# Nanobody variants against an Acidovorax monooxygenase

The target was antibiotic biosynthesis monooxygenase from Acidovorax sp.

Target sequence: MPANHAKTHRATARFRIDKFAAPTPAVDEFVAQMKHLQTTLQAQPGCTHAAVLTDLGGPGRFNVLTWVEWQDQASVDAAAAVMQKQFASSGFDPKAFMQRLGVDGDLGVYAAV

Starting nanobody, numbered sequentially along the chain: QVQLQESGGGLVQAGGSLRLSCAASGRTDSLVAMGWFRQAPGKEREFVTAIIGLFGMTNYADSVKGRFTISRDNAKNTAYLQMNSLKPEDTAVYYCAGGGRVRLNGESFGDYWGQGTQVTVSS

The predicted pose of the binder on its target:
Amino acid sequence: MPANHAKTHRATARFRIDKFAAPTPAVDEFVAQMKHLQTTLQAQPGCTHAAVLTDLGGPGRFNVLTWVEWQDQASVDAAAAVMQKQFASSGFDPKAFMQRLGVDGDLGVYAAV
Amino acid sequence: QVQLQESGGGLVQAGGSLRLSCAASGRTDSLVAMGWFRQAPGKEREFVTAIIGLFGMTNYADSVKGRFTISRDNAKNTAYLQMNSLKPEDTAVYYCAGGGRVRLNGESFGDYWGQGTQVTVSS
């Protein structure tokens, strides 16, 4: 076996970290949907961690954070294709969903240092 | 760094169509979004459209909704802008833009810019 898989993937790992501003009436539905989508992502090759986090309080407007870790960018690209197929088959429209709930997001991708 | 190269601009009659391409190279895994802005002579650069995030969510300026469609081919690191039912007011230099950190509903991003391609729509 290659030496220590967890440590050998640090340089290629990609972290998709998005922050969302969800209006108070929409928070529960938004979080539930994000957890549901992460179930599919967690099943994909190369996904090493996923979490939906909530703000514990404070003056900022972003109150939900989604955190997904990937072994490499190829894993991210493959998962995106699976998610788009799932959306087509289920009829889920992420843009319409976000608009209906009034959710805004700050989307980013990170690498470990 | 990410480099962006536009292609597909040109002269077209009103009512016609054009397809623009934007090929990204370099650290393309840093891109969360790709999109298009345009600048007509004497005007500020304005947002046209973006495709954002893992799910490929799209935003459009009101002036182009229903006429323009953005798409992305991740394997080729290329974004496309299909422009249909073109009007003289669409005449502008079109710039590809890329963002490594973007607002989902934002119309202001652009960590990386292409050189621009001229689109001219004659009446």
């Amino acid at each position: 076996m290659p030496a220590n898989h967890a440590k050998t993937h640090r340089a290629t790992a990609r972290f998709r970290i998005d922050k969302f501003a969800a209006p108070t009436p929409a928070v529960d539905e938004f979080v539930a949907q994000m957890k549901h989508l992460q179930t599919t992502l967690q099943a994909q090759p190369g996904c090493t961690h996923a979490a939906v986090l909530t703000d514990l309080g404070g003056p900022g407007r972003f109150n939900v954070l989604t955190w997904v870790e990937w072994q490499d960018q190829a894993s991210v690209d493959a998962a995106a294709a699976v998610m788009q197929k799932q959306f087509a088959s289920s009829g889920f429209d992420p843009k319409a969903f976000m608009q209906r709930l009034g959710v805004d997001g700050d989307l980013g991708v990170y690498a470990a240092v | 760094q990410v480099q962006l190269q536009e292609s597909g601009g040109g002269l077209v009659q009103a009512g016609g169509s054009l397809r623009l391409s934007c090929a990204a190279s370099g650290r393309t895994d840093s891109l969360v979004a790709m999109g298009w802005f345009r600048q007509a002579p004497g005007k500020e650069r304005e947002f046209v459209t973006a495709i954002i995030g893992l799910f490929g969510m799209t935003n459009y300026a009101d002036s182009v909704k229903g006429r323009f469609t953005i798409s992305r081919d991740n394997a080729k690191n290329t974004a496309y802008l299909q422009m249909n039912s073109l009007k003289p007011e669409d005449t502008a230099v079109y710039y590809c833009a890329g963002g490594g950190r973007v607002r989902l509903n934002g119309e202001s991003f652009g960590d990386y810019w292409g050189q621009g391609t001229q689109v001219t729509v004659s009446s």

All structures and binding effects here are model predictions, and experiments might show something different.

## CDR3 and the target's strand around Asp106

The first variant was T58E+R101A+V102L+R103Q. Binder Arg101 and Arg103 formed salt bridges with target Asp106 and Asp104, while Thr58 and Val102 made backbone hydrogen bonds to target Lys95 and Leu107. Predicted affinity fell sharply from the starting baseline. No reliable pose emerged, plausibly because both charge pairs were gone.

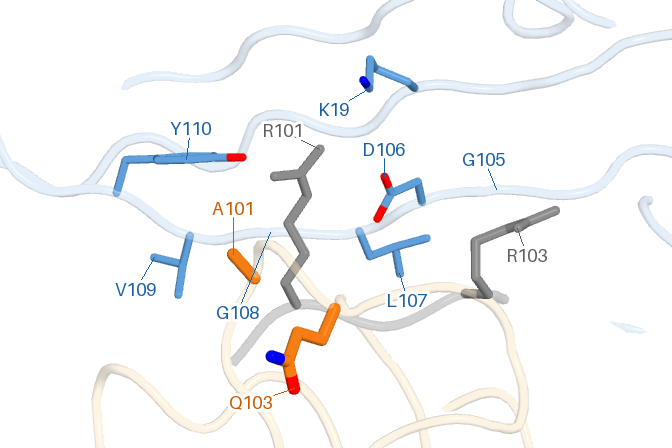
R101A and R103Q overlaid on the baseline pose near target Asp106 and Tyr110, with old side chains gray, new ones orange and target residues blue. Dashes in these pictures mark polar contacts in a single prediction; only those that persist from model to model count as bonds in the text.

G100E+V102T+R103V+N105R also replaced binder Val102 and Arg103, along with Gly100, which grazed target residues 107–109, and Asn105, which hydrogen-bonded to target Asp104. The predicted loss was large, with no dependable pose. Two partners of that aspartate had changed, and glutamate may have lacked room at position 100.

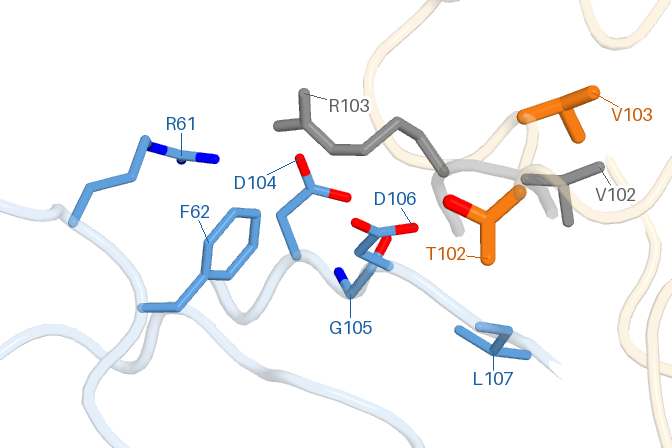
R103V and V102T overlaid on the baseline pose near target Phe62, Asp104 and Leu107.

L54I+T58S+R101L+R103W paired hydrophobic replacements of both arginines with conservative ones at binder Leu54, against target Ala80, and Thr58. The modelled interaction got much weaker. The complex could not be placed confidently, perhaps because neither leucine nor tryptophan can balance an aspartate's charge.

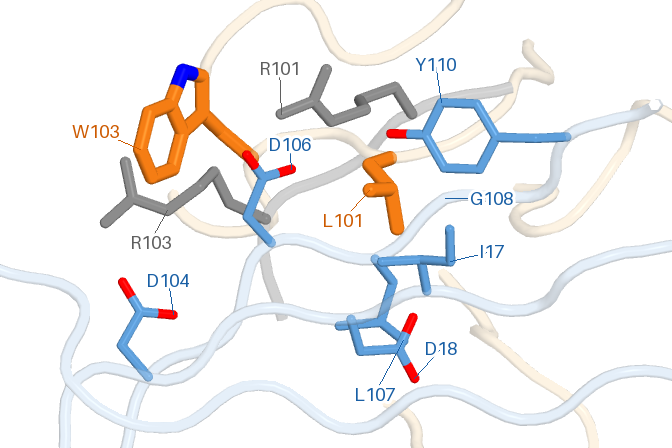
R103W and R101L overlaid on the baseline pose near target Asp104, Asp106 and Tyr110.

## CDR1, CDR2 and the helical face

In G53Q+F55L+N59E+L104T, binder Phe55 had packed against target Leu37, Met83, Phe87 and Pro94, and binder Leu104 against target Met98, Gly105 and Leu107. Gly53 and Asn59 had made only glancing contact. Predicted binding was greatly reduced, leaving no trustworthy pose. Shrinking two hydrophobic anchors could explain this, though neither replacement was tested alone.

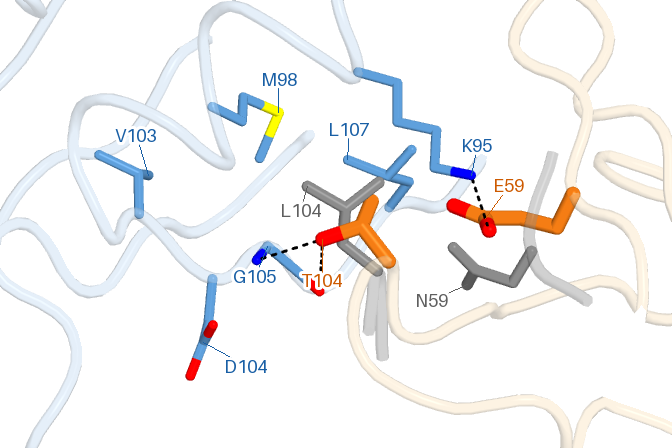
L104T and N59E near target Lys95, Met98 and Leu107.

D29E+L54A lengthened binder Asp29, which paired with target Arg14 and lay against Gln73, and shortened Leu54 beside target Ala80. Predicted affinity fell. Glu29 kept both contacts, but Ala54 only brushed target Arg16 and Met83, and binder Arg101 lost its packing on target Asp106. Lost bulk at position 54 seemed the likelier cause.

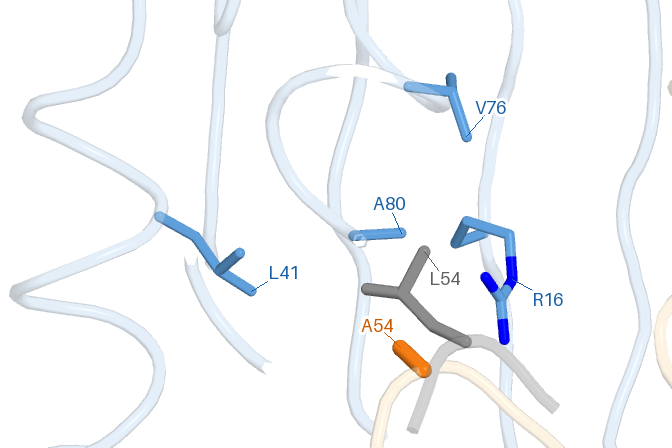
L54A near target Arg16, Leu41, Val76 and Ala80.

Next came R27L+V32A+T58N+G100N. Binder Arg27 sat near the like charge of target Arg14, Thr58 bonded to target Lys95, and Val32 rested on target Leu107, Gly108 and Val109, with binder Gly100 alongside. This was predicted to destabilize the complex severely. No convincing pose remained, and disturbed packing on that strand may have outweighed any relief of repulsion.

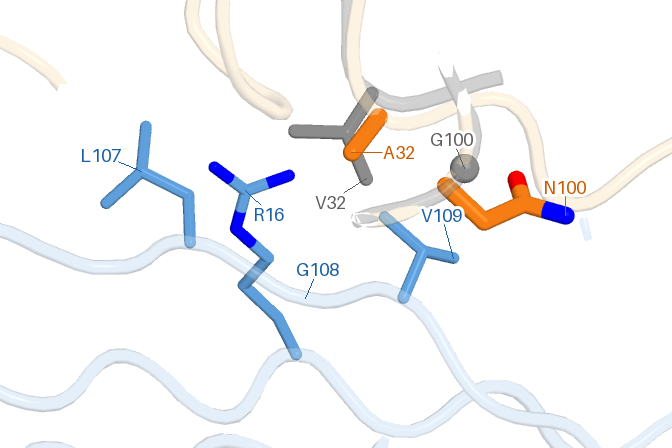
V32A and G100N near target Leu107, Gly108 and Val109.

L54M+S108D changed the binder's leucine beside target Ala80 and a CDR3 serine with no steady contact. Predicted binding was improved, and this became the baseline. Met54 packed against target Arg16, Trp70, Val76, Ala79 and Ala80 and made a backbone hydrogen bond to Gln84, although binder Arg103 lost its packing on target Asp106. Binder Asp108 found no steady partner, so the gain probably came from flexible, unbranched methionine reaching further into the pocket.

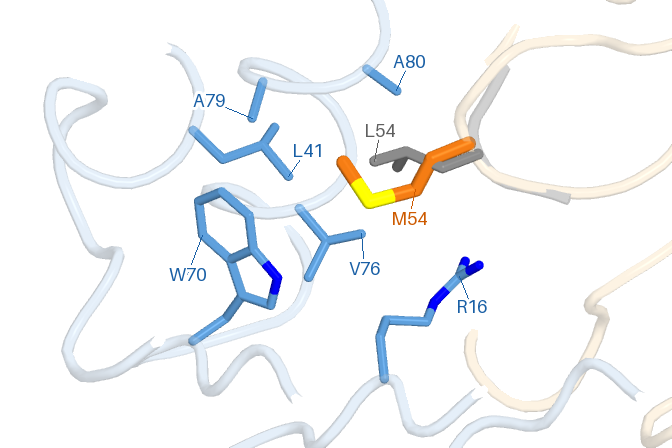
L54M near target Arg16, Trp70, Val76, Ala79 and Ala80.

V32M+M54W+N59D+R101I replaced that methionine, Val32 on the target strand, Asn59, now hydrogen-bonded to target Lys95, and Arg101, the partner of target Asp106. A large predicted loss followed. Met32 added contact with target Arg16 and Asp59 formed a salt bridge with Lys95, but Trp54 retained only Arg16, and Ile101 traded the salt bridge for packing on target Tyr110. The rigid indole probably fitted the pocket poorly.

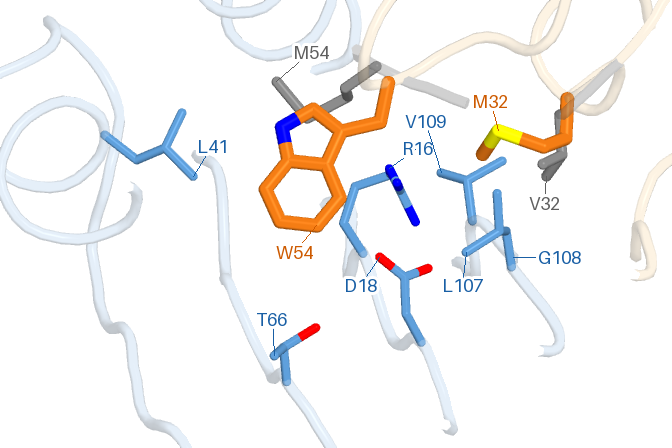
M54W and V32M near target Arg16, Leu41 and Leu107.

D29N+I52V+G53H+N59W altered the binder's partners for target Arg14 and Lys95, plus Ile52 and Gly53, both in light contact with target Leu107. Predicted affinity dropped steeply. Without a credible pose, the neutralized Asp29 and crowding at position 53 were only candidate explanations.

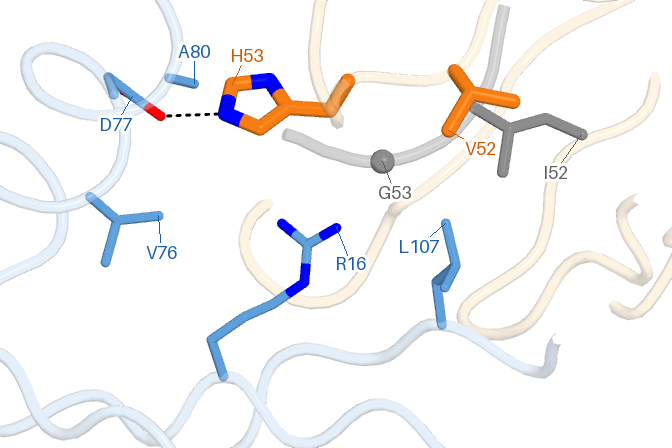
G53H and I52V near target Arg16, Ala80 and Leu107.

## Packing around target Leu107

V32W+L104I involved two binder residues that touched target Leu107. Leu104 also packed on target Met98 and shared a backbone hydrogen bond with Gly105. The modelled interaction got far weaker, and no pose was secure. Tryptophan may have been too large for valine's place, but this pair could not separate the two effects.

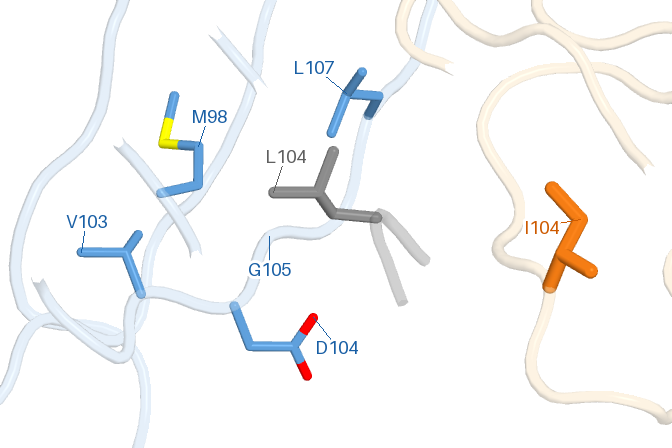
L104I overlaid on the baseline pose near target Met98, Gly105 and Leu107.

V32T+G53L made binder position 32 more polar and added a side chain where Gly53 skimmed target Arg16 and Leu107. Predicted binding was reduced. Thr32 packed only on Leu107, and binder Met54 lost target Trp70, Val76 and Ala79. Leu53 gained a backbone hydrogen bond to target Gln84 and binder Val102 gained packing on Leu107, but the added bulk may have pulled the methionine from its pocket.

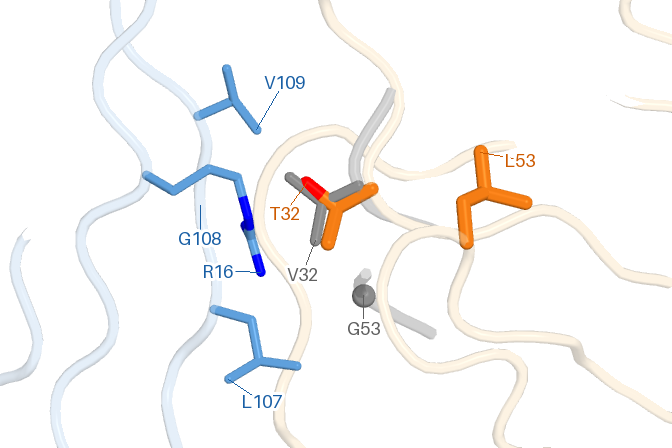
V32T and G53L near target Arg16, Leu107 and Val109.

V32A+G53A+V102N+L104F changed four binder residues around target Leu107, including Val102, whose backbone paired with it. The complex was predicted to be strongly destabilized, and its geometry was uncertain. Less packing at position 32 and more bulk at 53 and 104 could each have contributed.

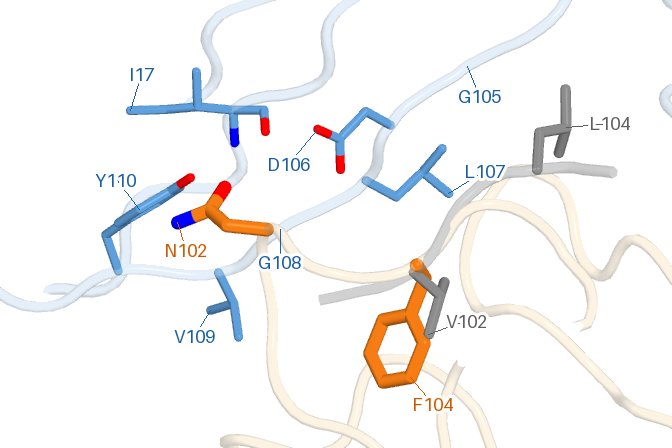
L104F and V102N overlaid on the baseline pose near target Gly105, Asp106 and Leu107.

## The pocket and the polar rim

M54L+N105L returned leucine to the pocket by target Trp70 and replaced binder Asn105, the hydrogen-bond partner of target Asp104. The result was a predicted loss. Leu54 packed only on target Leu41, Val76 and Ala80, Leu105 merely brushed target Gln99, and binder Phe55 lost target Pro94. Poorer pocket filling and missing hydrogen bonds probably both mattered.

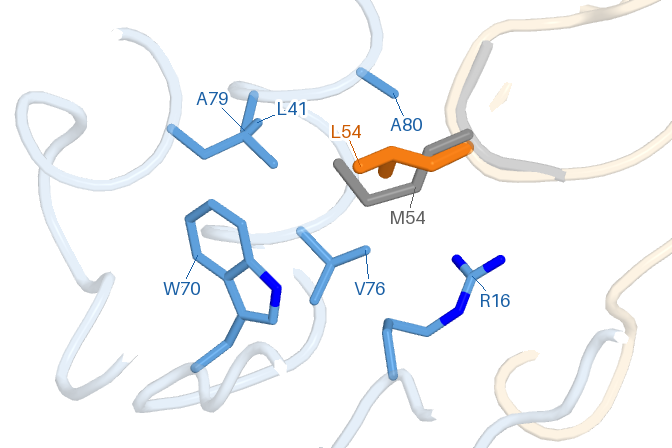
M54L near target Leu41, Trp70, Val76 and Ala80.

L31F+R101G+V102Y+N105D enlarged binder Leu31, which grazed target Arg16, and Val102, beside target Leu107. It also changed the partners of target Asp106 and Asp104. Predicted affinity fell a long way, with no well-defined pose. Deleting a positive charge and adding a negative one probably suited this acidic stretch badly.

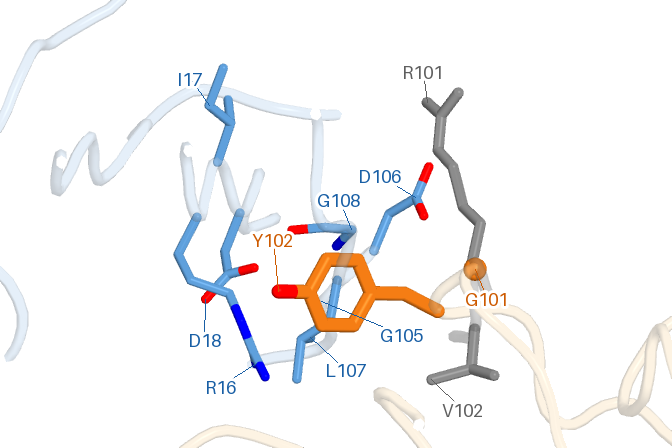
V102Y and R101G overlaid on the baseline pose near target Asp106 and Leu107.

S30I+E107D replaced binder Ser30, in faint contact with target Val109, and binder Glu107, which had no steady partner. Predicted affinity rose, and both replacements joined the baseline. Ile30 still only grazed Val109 and Asp107 made no lasting contact, so the contacts did not explain the gain.

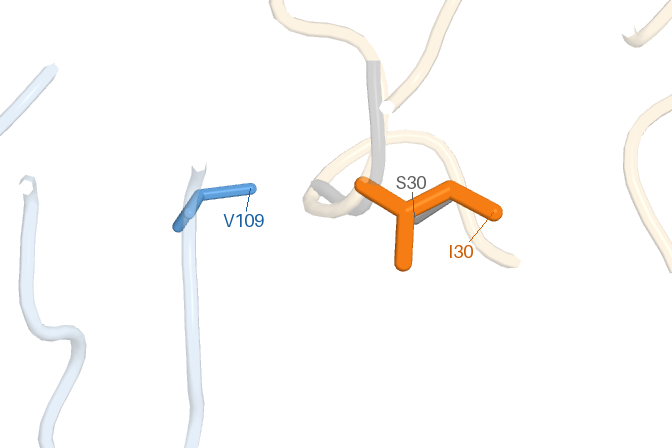
S30I beside target Val109.

## Where CDR2 and CDR3 meet the target

G56D+R101Y+V102A+R103S changed binder Gly56, just touching target Gln84, and three consecutive CDR3 residues. Arg101 still paired with target Asp106 and Val102 with Leu107, while Arg103 by now only skimmed the strand. Predicted binding was much reduced. No firm pose was found, and the missing Arg101 salt bridge was again a suspect.

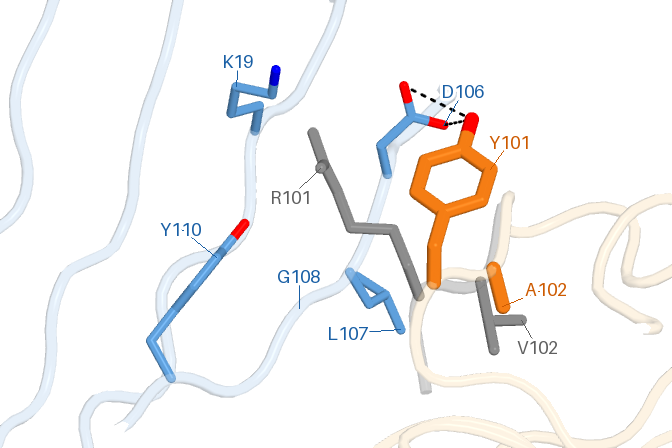
R101Y and V102A overlaid on the baseline pose near target Lys19, Asp106 and Tyr110.

In I52M+M57I+L104I+G106S, binder Ile52 had grazed target Leu107, Met57 had covered target Pro94, Lys95 and Met98, and Leu104 had packed on target Met98, Asp104 and Gly105. Binder Gly106 had no steady contact. This set was predicted to stabilize the complex and was kept.

Met52, Ile104 and the unchanged Val102 all packed on target Leu107. Ile104 retained the backbone bond to target Gly105, Ile57 kept Pro94 and Lys95, and Ser106 stayed clear. Closer enclosure of Leu107 may have outweighed the lost Met98 contacts, though no replacement could be credited alone. The tolerance of Ile104 also pointed to Trp32 as the problem in V32W+L104I.

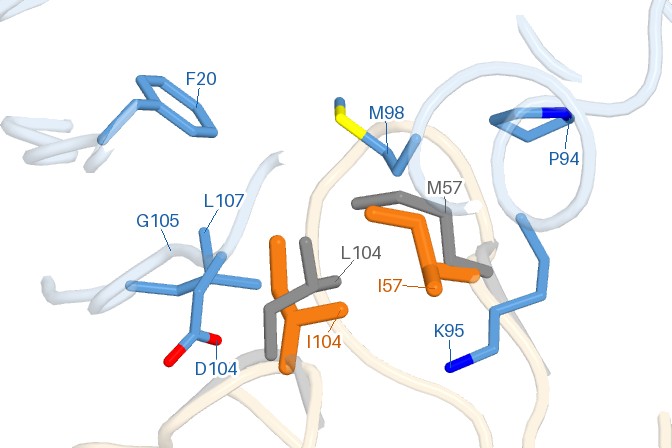
L104I and M57I near target Pro94, Lys95, Met98 and Leu107.

## What the predictions favor

The best design carried S30I+I52M+L54M+M57I+L104I+G106S+E107D+S108D. It had a confidently modelled interface and far better predicted binding than the start.

Final sequence: QVQLQESGGGLVQAGGSLRLSCAASGRTDILVAMGWFRQAPGKEREFVTAIMGMFGITNYADSVKGRFTISRDNAKNTAYLQMNSLKPEDTAVYYCAGGGRVRINSDDFGDYWGQGTQVTVSS

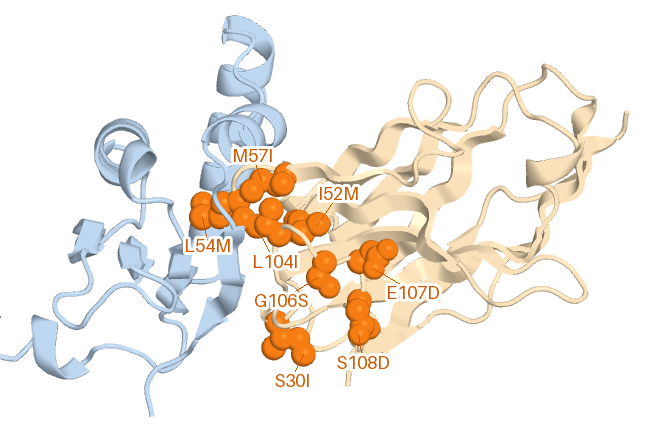
The final complex, with the target pale blue, the binder pale orange and side chains that differ from the start as orange spheres.

The predictions favored two hydrophobic anchors on the target's helices: flexible methionine at binder position 54, reaching target Trp70, Val76 and Ala80, and phenylalanine at 55, against target Met34, Leu37, Met83 and Phe87. Target Leu107 suited a nonpolar surround of binder Val32, Met52, Val102 and Ile104, the latter two also pairing backbones with the strand.

Around that core, the favored design matched polar partners: binder Asp29 with target Arg14, Asn59 with target Lys95, Arg101 with target Asp106, and Arg103 and Asn105 with target Asp104.

Since every variant combined replacements, the cautions are inferences. The predictions argued against stripping the CDR3 arginines, replacing Val32, adding a side chain at Gly53, or putting alanine, tryptophan or a branched residue in place of Met54.